Engineer: What stands out in this site is a tyrosine on a target helix, with hydrophobic neighbors and an acidic residue close by. The target is the polyhydroxyalkanoic acid system protein from Pseudomonas, possibly one domain of it, and the binder is an 89-residue miniprotein.

Target sequence: MAQEISITRFHALGLELAMDKARALVTDLSQQYGLKHQWSGNNASVKHGLTGITGQLKVAEDELRVYVDLNFLQRALKGLIEAEINKVLDSALT

Starting binder: SNESKDTIILKIIISKILITAHEQFINVLEIIIELLEKLLEASKKSGSKKFREELKERIKEKKERIKEYEKEIKKLEKILERDEKKLAS

A model of the two together, with the target as the first chain:
């Protein structure tokens, strides 16, 4: 089962005001939680480096879309276990 | 500073998600360390010196990584406590 959050909210702010509020929020959250973020046009992506959790924010004239990807966390934990198992096997077989 | 109740609630949710994620990494790392320590003990009689040194270094690396996650959890717990107080007032 996919573990992601997808939320759409409608607003009446218009693109310019919605973008001003979105930039302020993303800056505040990034500074507070140590997130890296990037803007591409009206879209922001954010990533928490130690856990790999990612999010996207898409701003439009009359709506805001939020995506959070929790499946990356599960893949990162699996990768950590697999890497260690492989290292132990490599060492034991040589 | 400028915070609506909705923003404070969002931050509380983010803090809880991140704390849980860090705890899951710590749990997996602790299991790995336990395995490596058992392999290290088992290798005393017949394992090569290089193999034992590699195990010790990997245990050390995992313990250092846990300390990083623990440090971040402490920061997140302070943020969470502060925000919960803001919401209660």
């Amino acid at each position: 089962m996919a573990q992601e959050i997808s939320i759409t909210r409608f607003h009446a702010l218009g693109l310019e005001l919605a973008m001003d509020k979105a930039r302020a929020l993303v800056t505040d959250l990034s500074q507070q939680y140590g997130l890296k973020h990037q803007w591409s046009g009206n879209n922001a992506s954010v990533k928490h480096g130690l856990t790999g959790i990612t999010g996207q924010l898409k701003v439009a004239e009359d709506e805001l879309r939020v995506y959070v990807d929790l499946n990356f966390l599960q893949r990162a934990l699996k990768g950590l276990i697999e890497a260690e198992i492989n290292k132990v096997l490599d060492s034991a077989l040589t | 500073s400028n915070e609506s109740k909705d923003t404070i609630i969002l931050k509380i949710i983010i803090s809880k998600i991140l704390i849980t994620a860090h705890e899951q990494f710590i749990n997996v790392l602790e299991i790995i360390i336990e395995l490596l320590e058992k392999l290290l003990e088992a290798s005393k009689k017949s394992g090569s010196k290089k193999f034992r040194e590699e195990l010790k270094e990997r245990i050390k690396e995992k313990k250092e990584r846990i300390k990083e996650y623990e440090k971040e959890i402490k920061k997140l717990e302070k943020i969470l406590e502060r925000d919960e107080k803001k919401l209660a007032s």

How does the starting design meet that tyrosine?

Analyst: It is target Tyr33, and binder Ile14, Leu18, Leu76 and Ile79 all lie against it, while binder Ser15 hydrogen-bonds to it. Nearby, binder Lys11 forms a salt bridge with target Asp28. Farther along, binder helix 1 follows a greasy strip of target Leu73, Leu77, Leu80 and Ile81, and binder Arg58 and Lys62 on helix 2 pair with target Glu84. All of this is computed: the structures and the binding effects alike are predictions, not measurements.

Engineer: The starting design is the first reference. Take F25L + L36I, both on helix 1. Phe25 sits over target Thr51, Leu73, Ala76 and Leu77, and Leu36 lies against target Glu84.

Analyst: This step is predicted to weaken binding. Leu25 keeps Thr51, Leu73 and Leu77 but loses Ala76, and Ile36 has only a marginal contact with Glu84. Contacts by binder Leu29, Glu54 and Tyr69 also disappear. A likely factor is that leucine offers less surface than phenylalanine, though the two changes are not separated. The reference stays as it was.

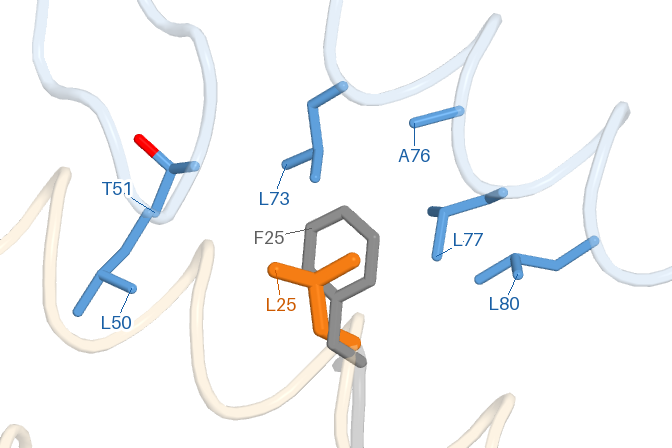
Close-up of F25L with target residues Leu50, Thr51, Leu73, Ala76, Leu77 and Leu80; the old side chain is gray, the new one orange and the target's residues blue. Dashes in these pictures mark polar contacts in a single prediction; the discussion ignores those that don't recur across predictions.

Engineer: Next, L18V + E54L. Leu18 touches target Tyr33 and His48, while Glu54, on helix 2, hydrogen-bonds to target Ser91.

Analyst: Affinity is expected to fall sharply. The model places neither new side chain reliably, so there are no new contacts to compare. Valine is smaller than leucine, and leucine cannot replace glutamate's side-chain hydrogen bond; either loss could contribute. The reference is unchanged.

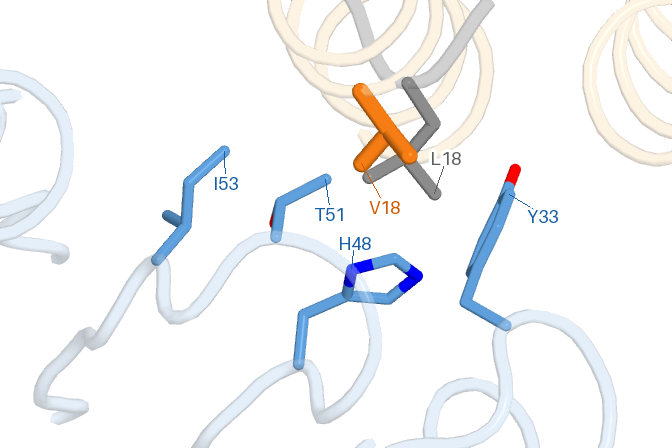
Close-up of L18V with target residues Tyr33, His48, Thr51 and Ile53.

Engineer: What about T7V + Y69H + E84Q? In the binder, Thr7 and Glu84 have no steady target contact. Tyr69 lies on target Leu50 and hydrogen-bonds to its backbone.

Analyst: Here the prediction is stronger binding. Val7 gains a faint contact with target Leu25. His69 still covers Leu50 but gives up the hydrogen bond, and Gln84 remains without a target contact. Elsewhere, binder His22 now reaches Leu50 and binder Ile32 reaches target Leu80. Those added contacts may help, but no single change can be credited. All three carry forward in the new reference.

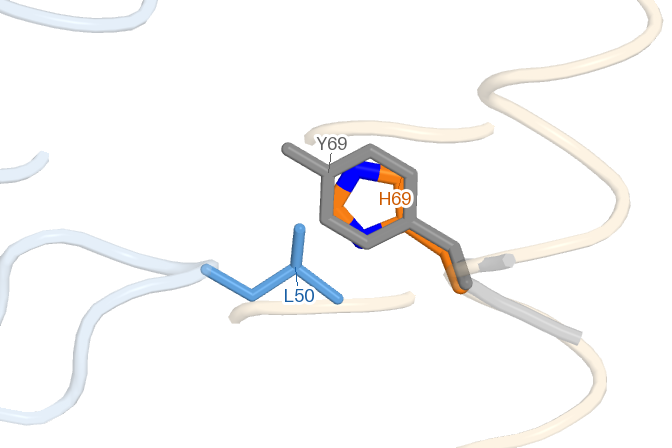
Close-up of Y69H with target residue Leu50.

Engineer: On that reference, consider V28T + D83Y. Val28 rests on target Leu77, Leu80 and Ile81; Asp83, near the end of helix 2, only grazes target Gln32 and Tyr33.

Analyst: The pair is expected to enhance affinity. Thr28 keeps Ile81 but loses both leucines, whereas Tyr83 lies against Gln32 and hydrogen-bonds to it. Tyrosine's larger, aromatic side chain with a hydroxyl plausibly suits that polar neighbor better than a short acid, although the changes were not tested apart. Both join the reference.

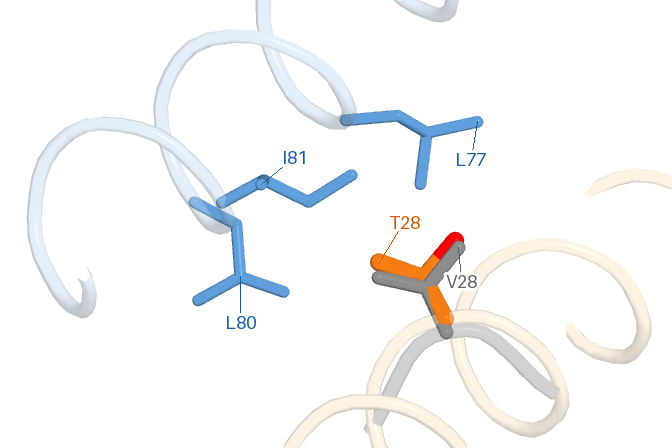
Close-up of V28T with target residues Leu77, Leu80 and Ile81.

Engineer: Now F51H + L76I, both on helix 2. Phe51 covers target Ser91 and Ala92, and Leu76 lies against target Tyr33.

Analyst: Binding is predicted to stay about the same. His51 retains a slight contact with Ser91 and none with Ala92, and Ile76 meets Tyr33 only lightly. Both contacts shrink, yet no penalty appears, and the contacts don't explain why. The reference is kept.

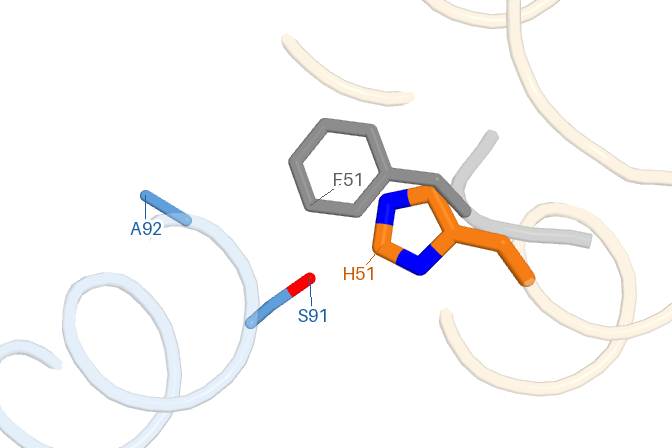
Close-up of F51H with target residues Ser91 and Ala92.

Engineer: And H22S + L29Y on helix 1? His22 touches target His48, Leu50 and Thr51; Leu29 touches target Leu80.

Analyst: This step is predicted to strengthen binding. Ser22 keeps just a trace of contact with Thr51, while Tyr29 stays on Leu80. Around them, binder Leu18 and Ala21 now reach target Ile53, and binder Glu72 hydrogen-bonds to His48. These neighboring gains may outweigh what His22 gave up, but the two changes cannot be credited separately. Both enter the reference.

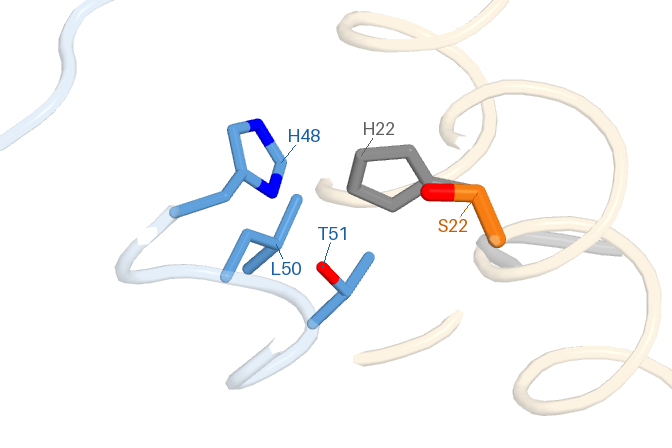
Close-up of H22S with target residues His48, Leu50 and Thr51.

Engineer: From there, I13L + I32L + E68K. Ile13 has no steady contact, Ile32 spans target Leu80, Ile81 and Glu84, and Glu68 skims target Leu50.

Analyst: Little change in affinity is expected. Leu13 finds only a faint contact with target Ile7. Leu32 keeps Glu84 but drops Leu80 and Ile81, while Lys68 settles more fully on Leu50. The gain at one site may offset the loss at another. The reference does not move.

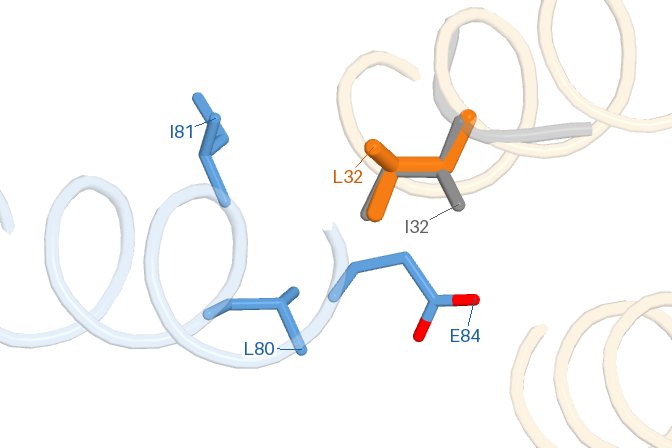
Close-up of I32L with target residues Leu80, Ile81 and Glu84.

Engineer: Suppose I13L + I32L come with I31W instead. Ile31 has no steady target contact.

Analyst: Again, binding is predicted to hold about level. Trp31 lies on target Ile81, a contact Leu32 gives up along with Leu80, and Leu13 touches nothing steadily. Binder Glu54 loses its hydrogen bond to target Ser91, and binder Arg58 now sits near the like-charged target Lys87. The large aromatic ring adds surface, but other contacts are lost. The reference stands.

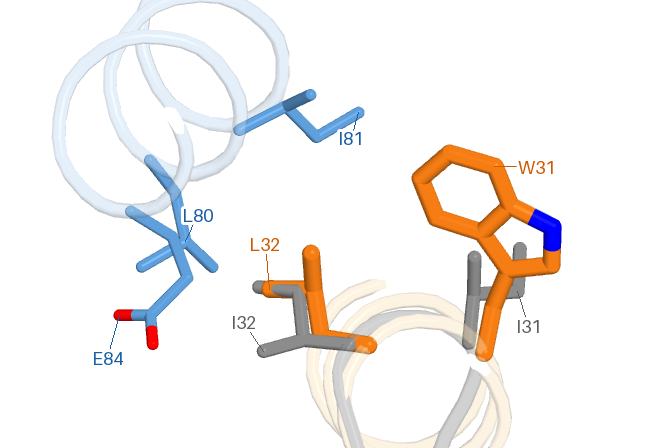
Close-up of I32L + I31W with target residues Leu80, Ile81 and Glu84.

Engineer: Next is Q24R + I32L. Gln24 hydrogen-bonds to target Gln74 and lies on target Leu77.

Analyst: No clear shift in affinity is expected. Arg24 keeps both contacts and adds target Leu73; Leu32 holds Ile81 and Glu84 but loses Leu80. Arginine is long and polar, so it can plausibly do glutamine's job here. The reference remains the same.

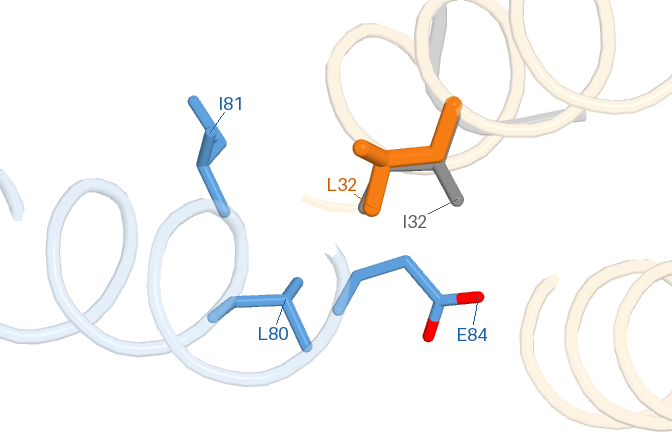
Close-up of I32L with target residues Leu80, Ile81 and Glu84.

Engineer: Then E3D + K5R + R65M. Glu3 sits near target Asp28, a pairing of like charges; Lys5 and Arg65 have no steady contact.

Analyst: The prediction is roughly equal binding. Asp3 is still an acid beside an acid, so the unfavorable pairing persists. Arg5 still makes no steady contact, and Met65 only brushes target Leu50. With so little altered at the interface, a flat result is unsurprising. The reference is retained.

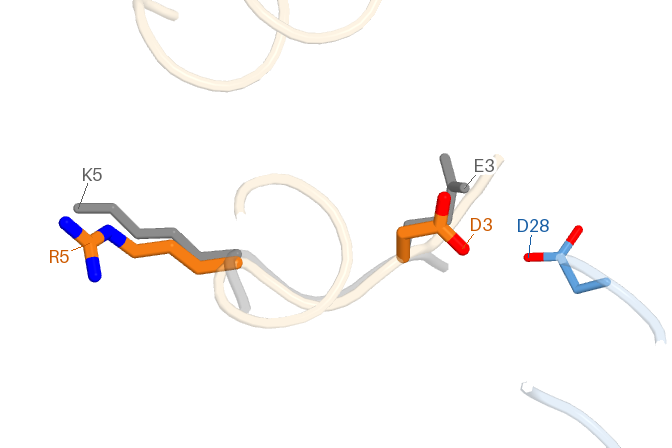
Close-up of E3D + K5R with target residue Asp28.

Engineer: How about Q24I + F25V? In the reference, Phe25 covers target Thr51, Leu73, Leu77 and Leu80.

Analyst: Affinity is expected to be reduced. Ile24 stays on Leu77 but loses the hydrogen bond to Gln74, and Val25 is left with a slight contact to Leu77. Valine is much smaller than phenylalanine, which probably accounts for some of the loss; the missing hydrogen bond may add to it. The reference is not replaced.

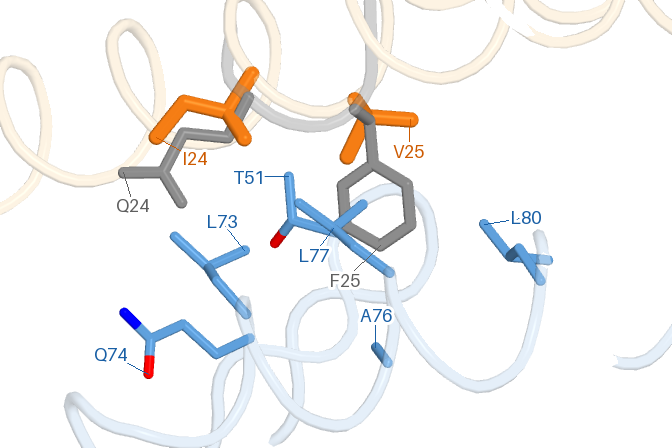
Close-up of F25V + Q24I with target residues Thr51, Leu73, Gln74, Ala76, Leu77 and Leu80.

Engineer: L18V returns here with I32W. Leu18 now touches target Tyr33, His48 and Ile53.

Analyst: Binding is predicted to weaken by a large margin. Val18 keeps His48 but loses Tyr33 and Ile53. Trp32 holds Ile81 and Glu84 and adds target Ile85, at the cost of Leu80. Valine's smaller side chain is a plausible cause, but tryptophan's bulk arrives in the same step, so the blame stays shared. The reference holds.

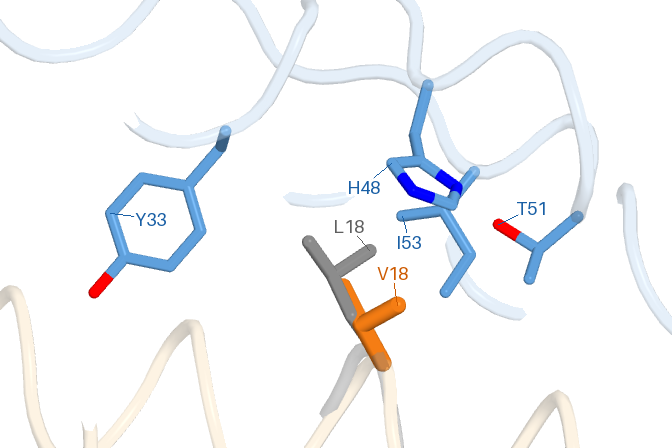
Close-up of L18V with target residues Tyr33, His48, Thr51 and Ile53.

Engineer: Consider Q24R + I32L + L35F, where Leu35 has no steady target contact.

Analyst: Nothing much is expected to change in affinity. Arg24 keeps Gln74 and Leu77, Leu32 again gives up only Leu80, and Phe35 merely grazes target Val88. An aromatic ring with so little contact would not be expected to add much. The reference carries on unchanged.

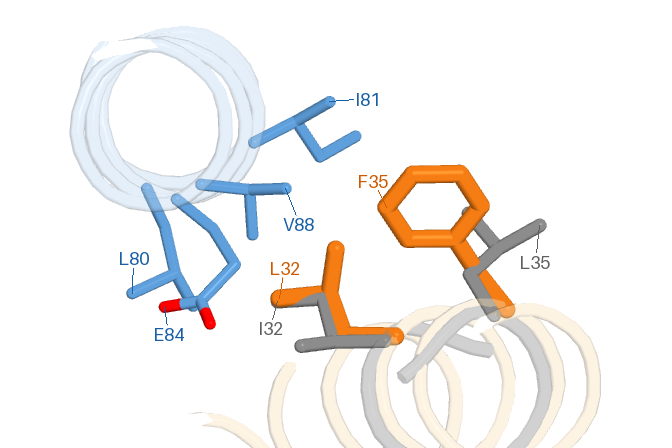
Close-up of I32L + L35F with target residues Leu80, Ile81, Glu84 and Val88.

Engineer: And L18A + L39E? Leu39 lies against target Val88.

Analyst: The pair is predicted to weaken binding. Ala18 loses all three of its partners, and Glu39 loses Val88. Alanine is too small to replace leucine's surface, and a charged glutamate is a poor match for a hydrophobic valine; the step does not divide the loss between them. The reference is untouched.

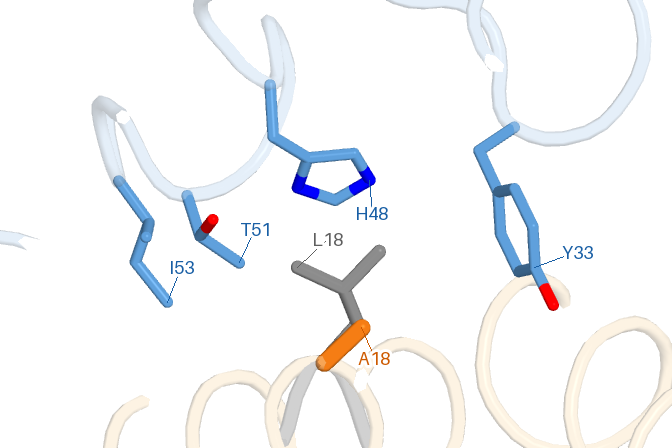
Close-up of L18A with target residues Tyr33, His48, Thr51 and Ile53.

Engineer: Try F51L + H69I on helix 2.

Analyst: Weaker binding is predicted. Leu51 drops Ala92 and keeps only a light contact with Ser91, while Ile69 still covers Leu50. Binder Leu18 also loses Ile53, and binder Glu72 loses His48. Leucine's smaller surface may matter, but F51H shed similar contacts without a penalty, so the cause remains open. The reference stays put.

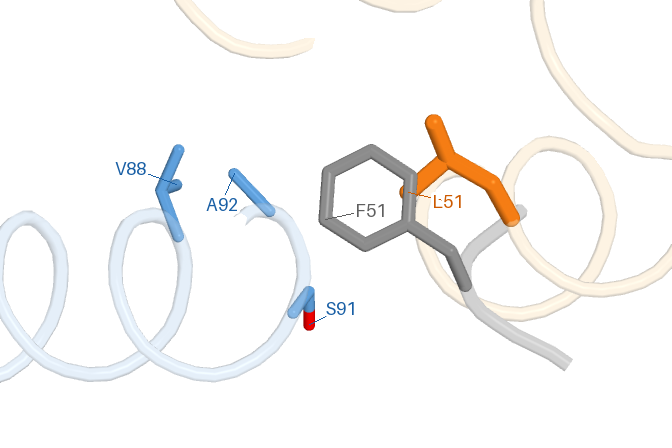
Close-up of F51L with target residues Val88, Ser91 and Ala92.

Engineer: What of I79Y + Y83Q? Ile79 lies on target Gln32 and Tyr33, and Tyr83 hydrogen-bonds to Gln32.

Analyst: This step is expected to reduce affinity. Tyr79 keeps both neighbors and gains a hydrogen bond to Gln32, but Gln83 has no steady contact, and binder Lys11 loses its hydrogen bond to Gln32. The loss of tyrosine's aromatic surface at 83 is a likely contributor, though I79Y is not cleared. The reference is kept.

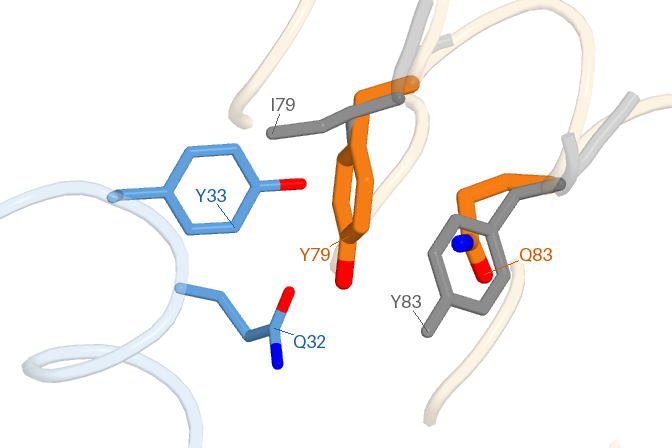
Close-up of I79Y + Y83Q with target residues Gln32 and Tyr33.

Engineer: Which design is best overall?

Analyst: The reference set by H22S + L29Y, which also carries T7V + Y69H + E84Q and V28T + D83Y. It is predicted to bind far more strongly than the starting design, though whether it binds in reality is unknown.

Final binder: SNESKDVIILKIIISKILITASEQFINTYEIIIELLEKLLEASKKSGSKKFREELKERIKEKKERIKEHEKEIKKLEKILERYQKKLAS

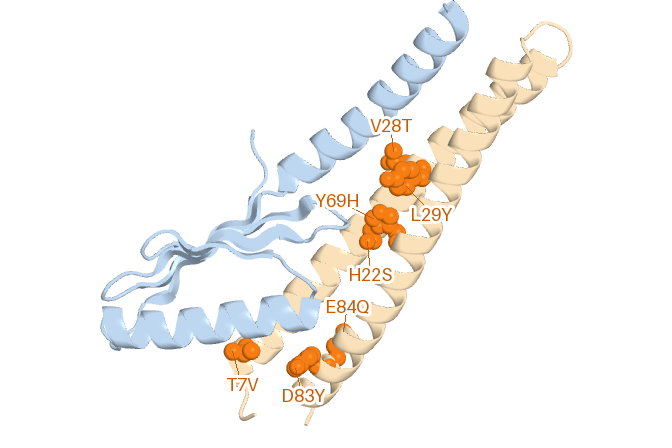
The whole final complex, with the target in pale blue, the binder in pale orange and the side chains that differ from the start as orange spheres.

Engineer: So what does this target want from a binder?

Analyst: The predictions favor a hydrophobic binder helix 1 along the target's greasy strip. Position 18 should stay leucine: valine and alanine both accompany losses there, always alongside another change. Position 25 favors phenylalanine, since leucine and valine each come with weaker predicted binding, again in pairs. Position 24 wants a polar side chain that can reach target Gln74; glutamine and arginine both serve, while isoleucine appears in a losing pair. Position 32 tolerates isoleucine or leucine, and tryptophan there remains in doubt.

Near target Tyr33 and Gln32, the modelled interface keeps Ile14 and Ile79 as greasy contacts, Lys11 as the basic partner for Asp28, and Tyr83 against Gln32. Tyrosine at 83 arrives in a gain and leaves in a loss, though never alone. At the other end, Arg58 and Lys62 offer positive charge to target Glu84, but they sit close to target Lys87, so more positive charge there looks risky.

What to avoid, on these predictions, is trimming the large hydrophobic side chains at 18 and 25, or placing an acid at 39 against Val88. Position 51 is less settled, because histidine is tolerated in one pair and leucine is not in another. Changes at positions without steady contact, such as 5 and 13, appear only in steps that leave predicted binding about level.